# Designing an antibody Fv against Brevibacillus ribonuclease P protein

Target sequence: MHRSHRLKKNEQFQAVFQRGSSAANKQFVLYSAKQEGQAAFRAGISVSKKIGNAVVRNRVKRLIREAVARMESDIPVGLDLVIIARPGVEAMTLEAIEQSLLHVMKRAKVIKQAPVHNGKRDGKRG

Starting Fv: VH: QVQLVQSGAEVKKPGASVKVSCKASGYDNDIHRMHWVRQAPGQRLEWMGWILLEFDSTKYSQKFQGRVTITRDTSASTAYMELSSLRSEDTAVYYCAGPDLNYESIYFFLYWGQGTLVTVSS VL: DIQMTQSPSTLSASVGDRVTITCRASQSISQYLAWYQQKPGKAPKLLIYDASNLLSGVPSRFSGSGSGTEFTLTISSLQPDDFATYYCQQTYNGTSTFGQGTKVEIK

The target was the protein component of ribonuclease P from Brevibacillus. The site combined a helix bearing Gln14, Phe17 and Gln18, strand residues including Ser22, Val29, Tyr31 and Ile84, and the basic residues Lys50 and Arg86. Every structure and outcome described here was computed, not measured.

Numbering runs sequentially along each chain and follows no antibody scheme. Binder residues are marked heavy or light, and all others belong to the target.

## Heavy p.Asn102Asp

Heavy Asn102, in CDR-H3, hydrogen-bonded to target Arg86. The swap to aspartate was classified as affinity-neutral in the prediction, and the starting design was kept.

The aspartate only grazed Arg86 and Arg107. It formed no salt bridge despite its charge, and the lost hydrogen bond had apparently contributed little.

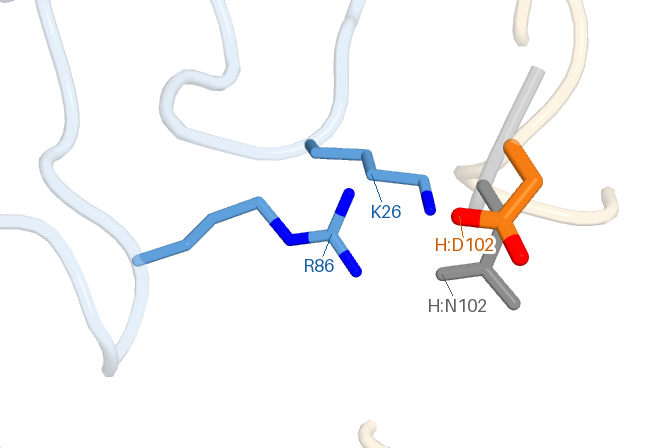
Heavy p.Asn102Asp near target Lys26 and Arg86, with the old side chain gray, the new one orange and target residues blue. Dashes in these pictures mark polar contacts in a single prediction; some don't hold up in repeat predictions, and the text doesn't count them.

## Heavy p.Asp28Asn/p.Trp50Ile/p.Asn102Pro

Heavy Asp28 in CDR-H1 formed a salt bridge with Lys50, heavy Trp50 in CDR-H2 lay against Phe17 and Gln18, and heavy Asn102 bonded to Arg86. Taking on these three swaps was predicted to cause a large loss of binding.

No reliable complex emerged. Losing a charge, removing a broad ring and constraining the loop with proline could each have contributed.

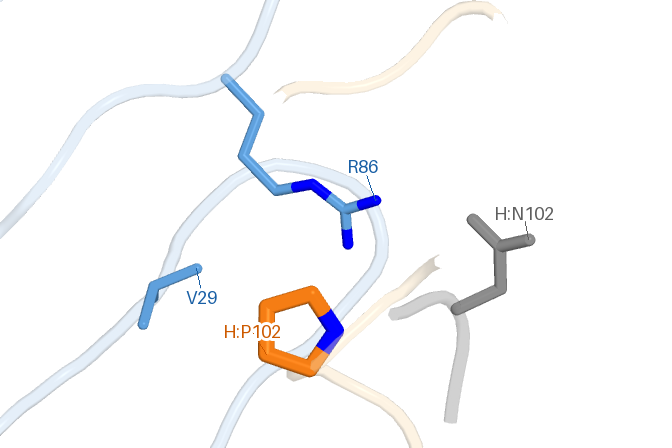
Heavy p.Asn102Pro overlaid on the earlier design's pose, with target Val29 and Arg86.

## Heavy p.Leu101Glu/p.Tyr103Val and light p.Asn93His

Heavy Leu101 rested on Arg86 and bonded to it through its own backbone. Heavy Tyr103 brushed Ala24 and Arg107, and light Asn93 in CDR-L3 skimmed Gln18 through Ser21. Compared with the best design so far, this one showed a large loss of predicted affinity.

Its placement was uncertain. Leucine had the most substantial contacts to lose, but the three effects could not be separated.

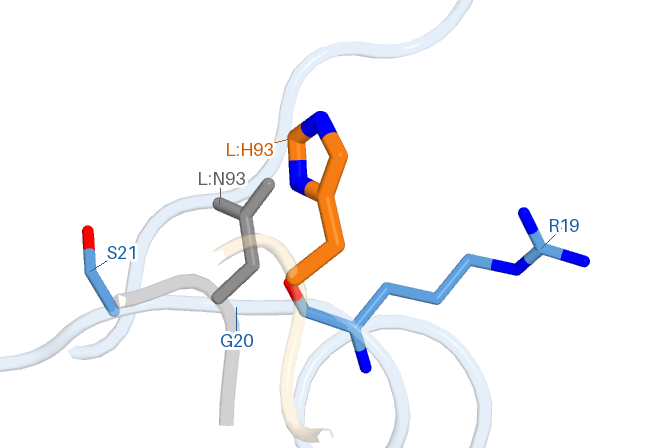
Light p.Asn93His with target Arg19, Gly20 and Ser21.

## Heavy p.Ser57Leu

Heavy Ser57, in CDR-H2, hydrogen-bonded to Gln14 and Gln18 and sat against Phe17. The leucine variant was modelled to bind far less tightly than the best design so far.

It had no dependable pose. Leucine's side chain cannot hydrogen-bond, and its bulk probably crowded the helix.

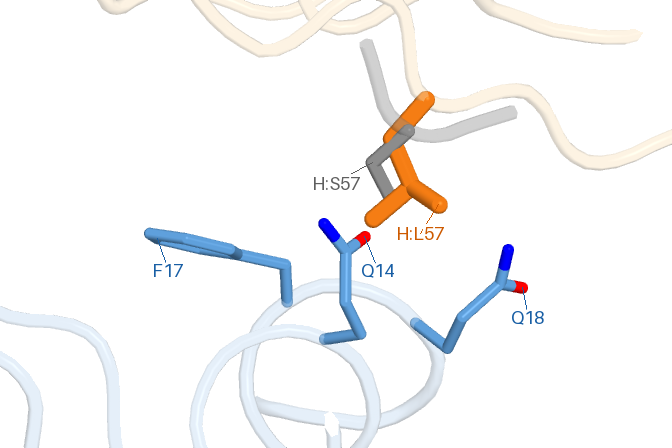
Heavy p.Ser57Leu with target Gln14, Phe17 and Gln18.

## Heavy p.Trp50His/p.Asp56Gly and light p.Asn93Gly

Heavy Trp50 covered Phe17 and Gln18, while heavy Asp56 made slight contact with Gln14 and light Asn93 with Gln18 through Ser21. The prediction classed the combination as strongly affinity-reducing.

The binding mode was unresolved. A smaller ring may have covered the helix poorly, or the glycines may have loosened their loops.

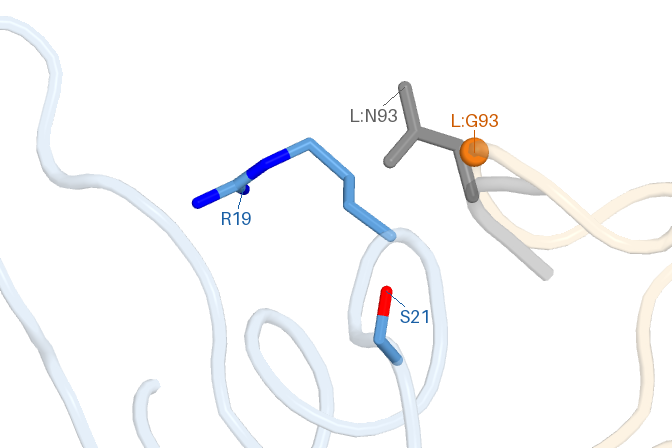
Light p.Asn93Gly overlaid on the earlier design's pose, with target Arg19 and Ser21.

## Heavy p.Arg33Pro/p.Lys59Tyr/p.Tyr103Glu

Heavy Arg33 bonded to the backbone of Phe17 and Gly20 and leaned on target Tyr31. Heavy Lys59 lay along Gln18 and bonded to its backbone, and heavy Tyr103 grazed Ala24 and Arg107. The expected result of these swaps was a large loss of binding.

The Fv could not be placed with confidence. Arginine and lysine can donate hydrogen bonds to exposed carbonyls at a helix end, so losing both was a plausible, though unisolated, cause.

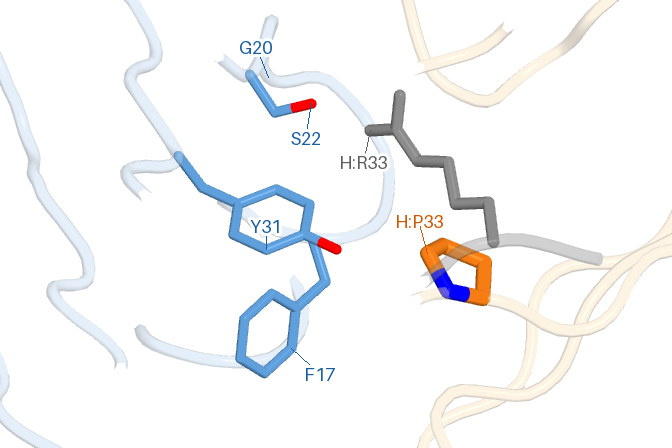
Heavy p.Arg33Pro with target Phe17, Gly20, Ser22 and Tyr31.

## Heavy p.Ile106Thr

Heavy Ile106, in CDR-H3, packed against Ser22 and Ala24. With threonine there, the binder showed a gain in predicted affinity and became the best design so far.

Threonine hydrogen-bonded to Ser22 and contacted Ala23 and Ala24. It probably suited this strand because it kept isoleucine's branched shape while offering the serine a hydroxyl partner.

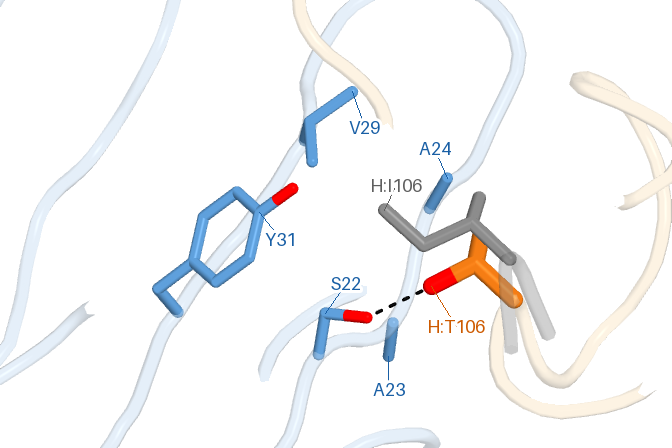
Heavy p.Ile106Thr with target Ser22, Ala23, Ala24, Val29 and Tyr31.

## Heavy p.Lys59Asn/p.Asn102Trp and light p.Gln31Tyr

Heavy Lys59 bonded to the Gln18 backbone. Heavy Asn102 now only skimmed Lys26 and Arg86, and light Gln31 in CDR-L1 brushed Lys109. This variant was predicted to bind much less tightly than the best design so far.

No trustworthy pose was found. Asparagine may have been too short to reach the helix, or the new aromatic rings too large to fit.

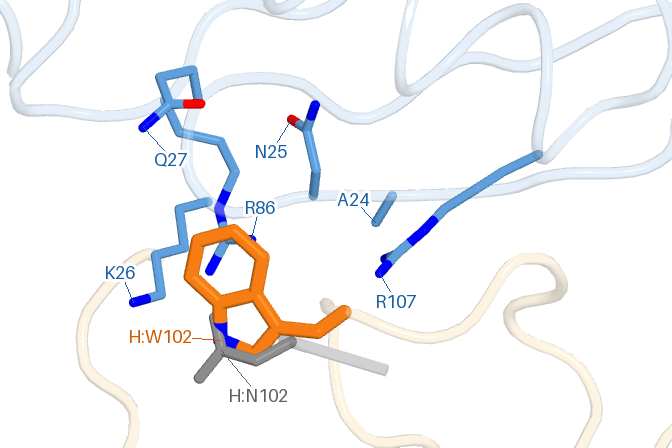
Heavy p.Asn102Trp overlaid on the earlier design's pose, with target Ala24, Lys26, Arg86 and Arg107 among the residues drawn.

## Heavy p.Phe55Asn

Heavy Phe55, in CDR-H2, nestled against Phe13, Phe17, Ser46 and Ile84, and its backbone bonded to Gln14. The swap to asparagine was computed to be strongly affinity-reducing.

The complex was left uncertain. A short amide probably could not fill this largely hydrophobic patch as the ring had.

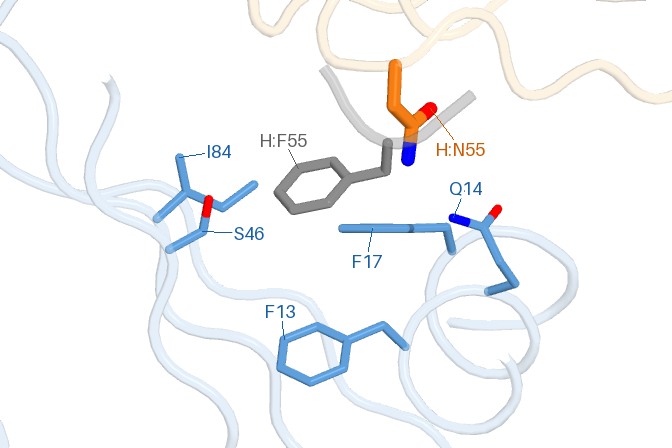
Heavy p.Phe55Asn with target Phe13, Gln14, Phe17, Ser46 and Ile84.

## Heavy p.Ser57Asp

Heavy Ser57 still bonded to both Gln14 and Gln18 beside Phe17. Giving the binder aspartate here resulted in a predicted loss of binding.

Aspartate kept the Gln18 bond and touched Gln14 and Phe17, but both its own position and the heavy Phe55 backbone lost their bonds to Gln14. Together with the leucine result, this suggested a tight space best suited to a small hydroxyl.

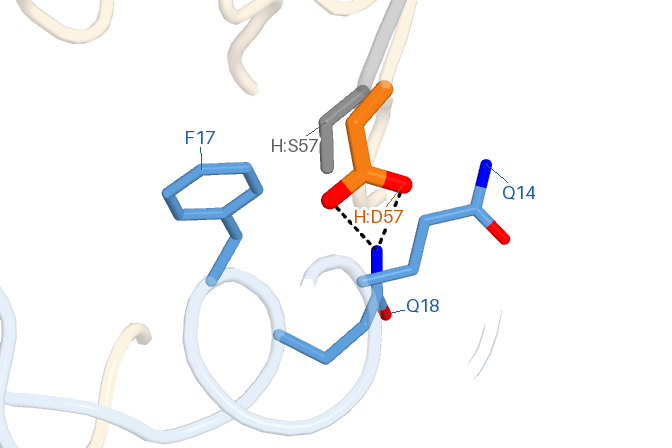
Heavy p.Ser57Asp with target Gln14, Phe17 and Gln18.

## Heavy p.Leu52Tyr

Heavy Leu52, in CDR-H2, packed against the rings of target Phe17 and Tyr31. Relative to the best design so far, the tyrosine variant showed a steep drop in modelled affinity.

It had no reliable placement. The long, rigid side chain was probably too big for the space beside those rings.

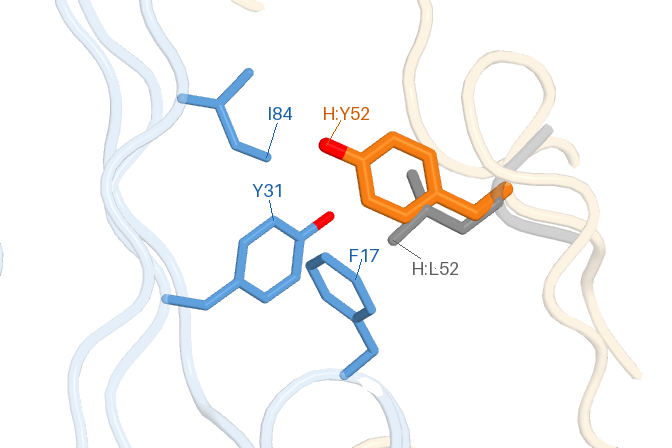
Heavy p.Leu52Tyr with target Phe17, Tyr31 and Ile84.

## Heavy p.Phe55Ile

This swap put isoleucine in place of heavy Phe55, which contacted Phe13, Phe17, Ser46 and Ile84 and made a backbone bond to Gln14. The complex was expected to be far weaker than that of the best design so far.

As with asparagine, the pose was uncertain. Hydrophobicity alone seemed insufficient, and the patch probably needed the ring's reach and flat face.

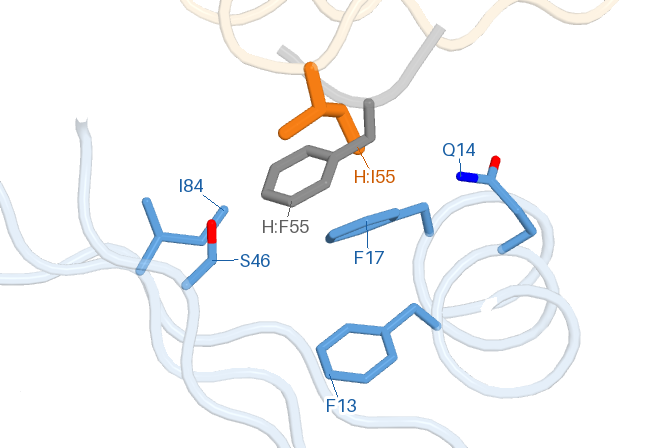
Heavy p.Phe55Ile with target Phe13, Gln14, Phe17, Ser46 and Ile84.

## Light p.Tyr32Lys

Light Tyr32, in CDR-L1, rested on Ser21. The prediction classified lysine here as strongly affinity-reducing.

Lysine made no lasting target contact. Heavy Tyr107 gained a bond to the Gly20 backbone, but heavy Arg33 lost its bonds to Phe17 and Gly20, and heavy Ile31 lost its backbone bond to target Tyr31. The ring may therefore have helped position the heavy chain as well.

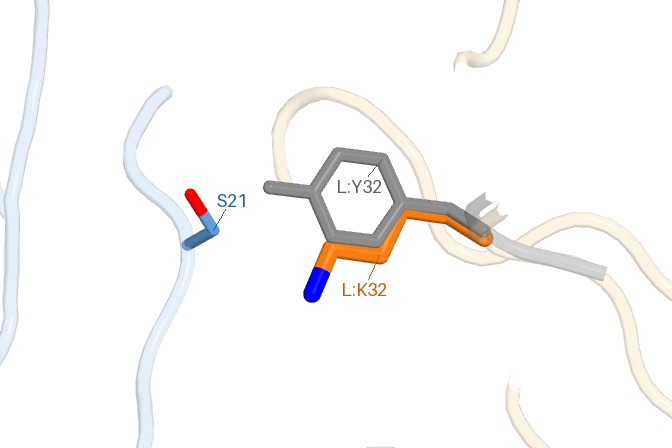
Light p.Tyr32Lys with target Ser21.

## Heavy p.Tyr107Asp

Heavy Tyr107, in CDR-H3, lay on Ser21 and Ser22 and bonded to the Ser22 backbone. The modelled result of the swap to aspartate was improved binding, making this the best design so far.

Aspartate hydrogen-bonded to Ser22. Light Gln31 gained a bond to the backbone of target Arg107, and light Gly94 a backbone-to-backbone bond with Gly20, while heavy Trp50 lost contact with Gln18. The shorter side chain may have let the light chain settle closer, and its charge may have suited this basic target.

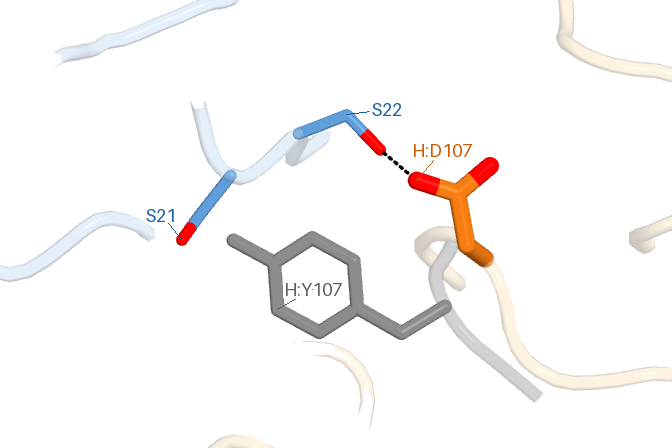
Heavy p.Tyr107Asp with target Ser21 and Ser22.

## Heavy p.Asn29Leu/p.Ile31Phe/p.Leu52Ile

Heavy Asn29 had no steady contact. Heavy Ile31, also in CDR-H1, packed against Val29, Ile84 and Arg86 and made a backbone bond to target Tyr31. Heavy Leu52 touched Phe17 and Tyr31. Compared with the best design so far, this one gained predicted affinity and was kept.

Heavy Phe31 retained the old contacts and added Ser48, heavy Ile52 touched the same two rings, and heavy Leu29 stayed off the target. Heavy Trp50 regained Gln18, while the two new light-chain bonds and the light Gln31 contact with Lys109 disappeared. Broader coverage by phenylalanine was a plausible reason, but none of these swaps was tested alone.

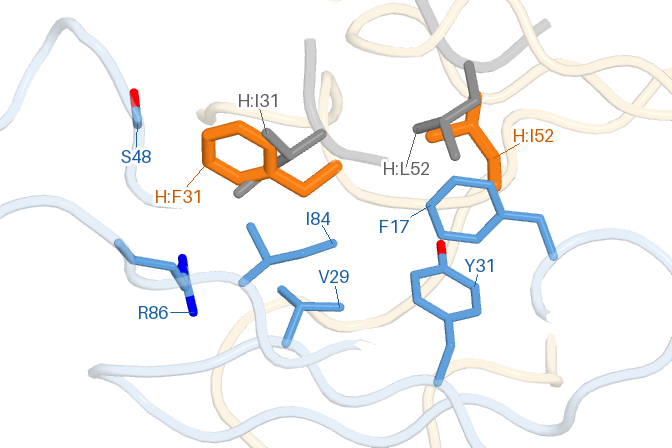
Heavy p.Ile31Phe/p.Leu52Ile with target Phe17, Val29, Tyr31, Ser48, Ile84 and Arg86.

## The resulting Fv

The best design overall carried heavy p.Asn29Leu/p.Ile31Phe/p.Leu52Ile/p.Ile106Thr/p.Tyr107Asp. It was predicted to bind far better than the start, with a confidently modelled interface.

Final Fv: VH: QVQLVQSGAEVKKPGASVKVSCKASGYDLDFHRMHWVRQAPGQRLEWMGWIILEFDSTKYSQKFQGRVTITRDTSASTAYMELSSLRSEDTAVYYCAGPDLNYESTDFFLYWGQGTLVTVSS VL: DIQMTQSPSTLSASVGDRVTITCRASQSISQYLAWYQQKPGKAPKLLIYDASNLLSGVPSRFSGSGSGTEFTLTISSLQPDDFATYYCQQTYNGTSTFGQGTKVEIK

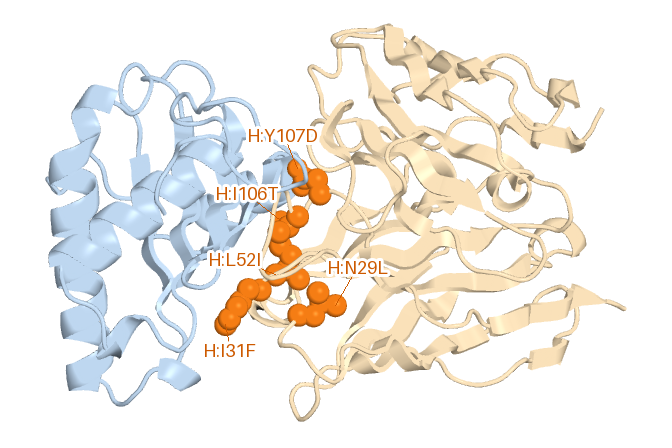
The whole final complex, with the target pale blue, the binder pale orange and side chains that differ from the start as orange spheres.

## What the target wanted

The predictions favored a hydrophobic core around target Phe17, Tyr31 and Ile84, with an aromatic ring at heavy 55 and a medium aliphatic side chain at heavy 52. Heavy Trp50 and Phe31 extended that core, though neither was tested in isolation. Polar partners suited its margins: serine at heavy 57 against the helix, threonine and aspartate at heavy 106 and 107 for Ser22, and light Tyr32 on Ser21.

The best design also had heavy Arg33 and Lys59 bonding to backbone near the helix end, and the heavy Thr58 and Leu101 backbones bonding to Gln18 and Arg86. Salt bridges joined heavy Asp28 and Asp30 to Lys50, and light Asp50 to Lys109.

The predictions disfavored replacing the rings at heavy 55 or light 32, enlarging heavy 52, and putting bulk or negative charge at heavy 57. Acidity alone was no guarantee, since aspartate beside Arg86 at heavy 102 brought no predicted gain.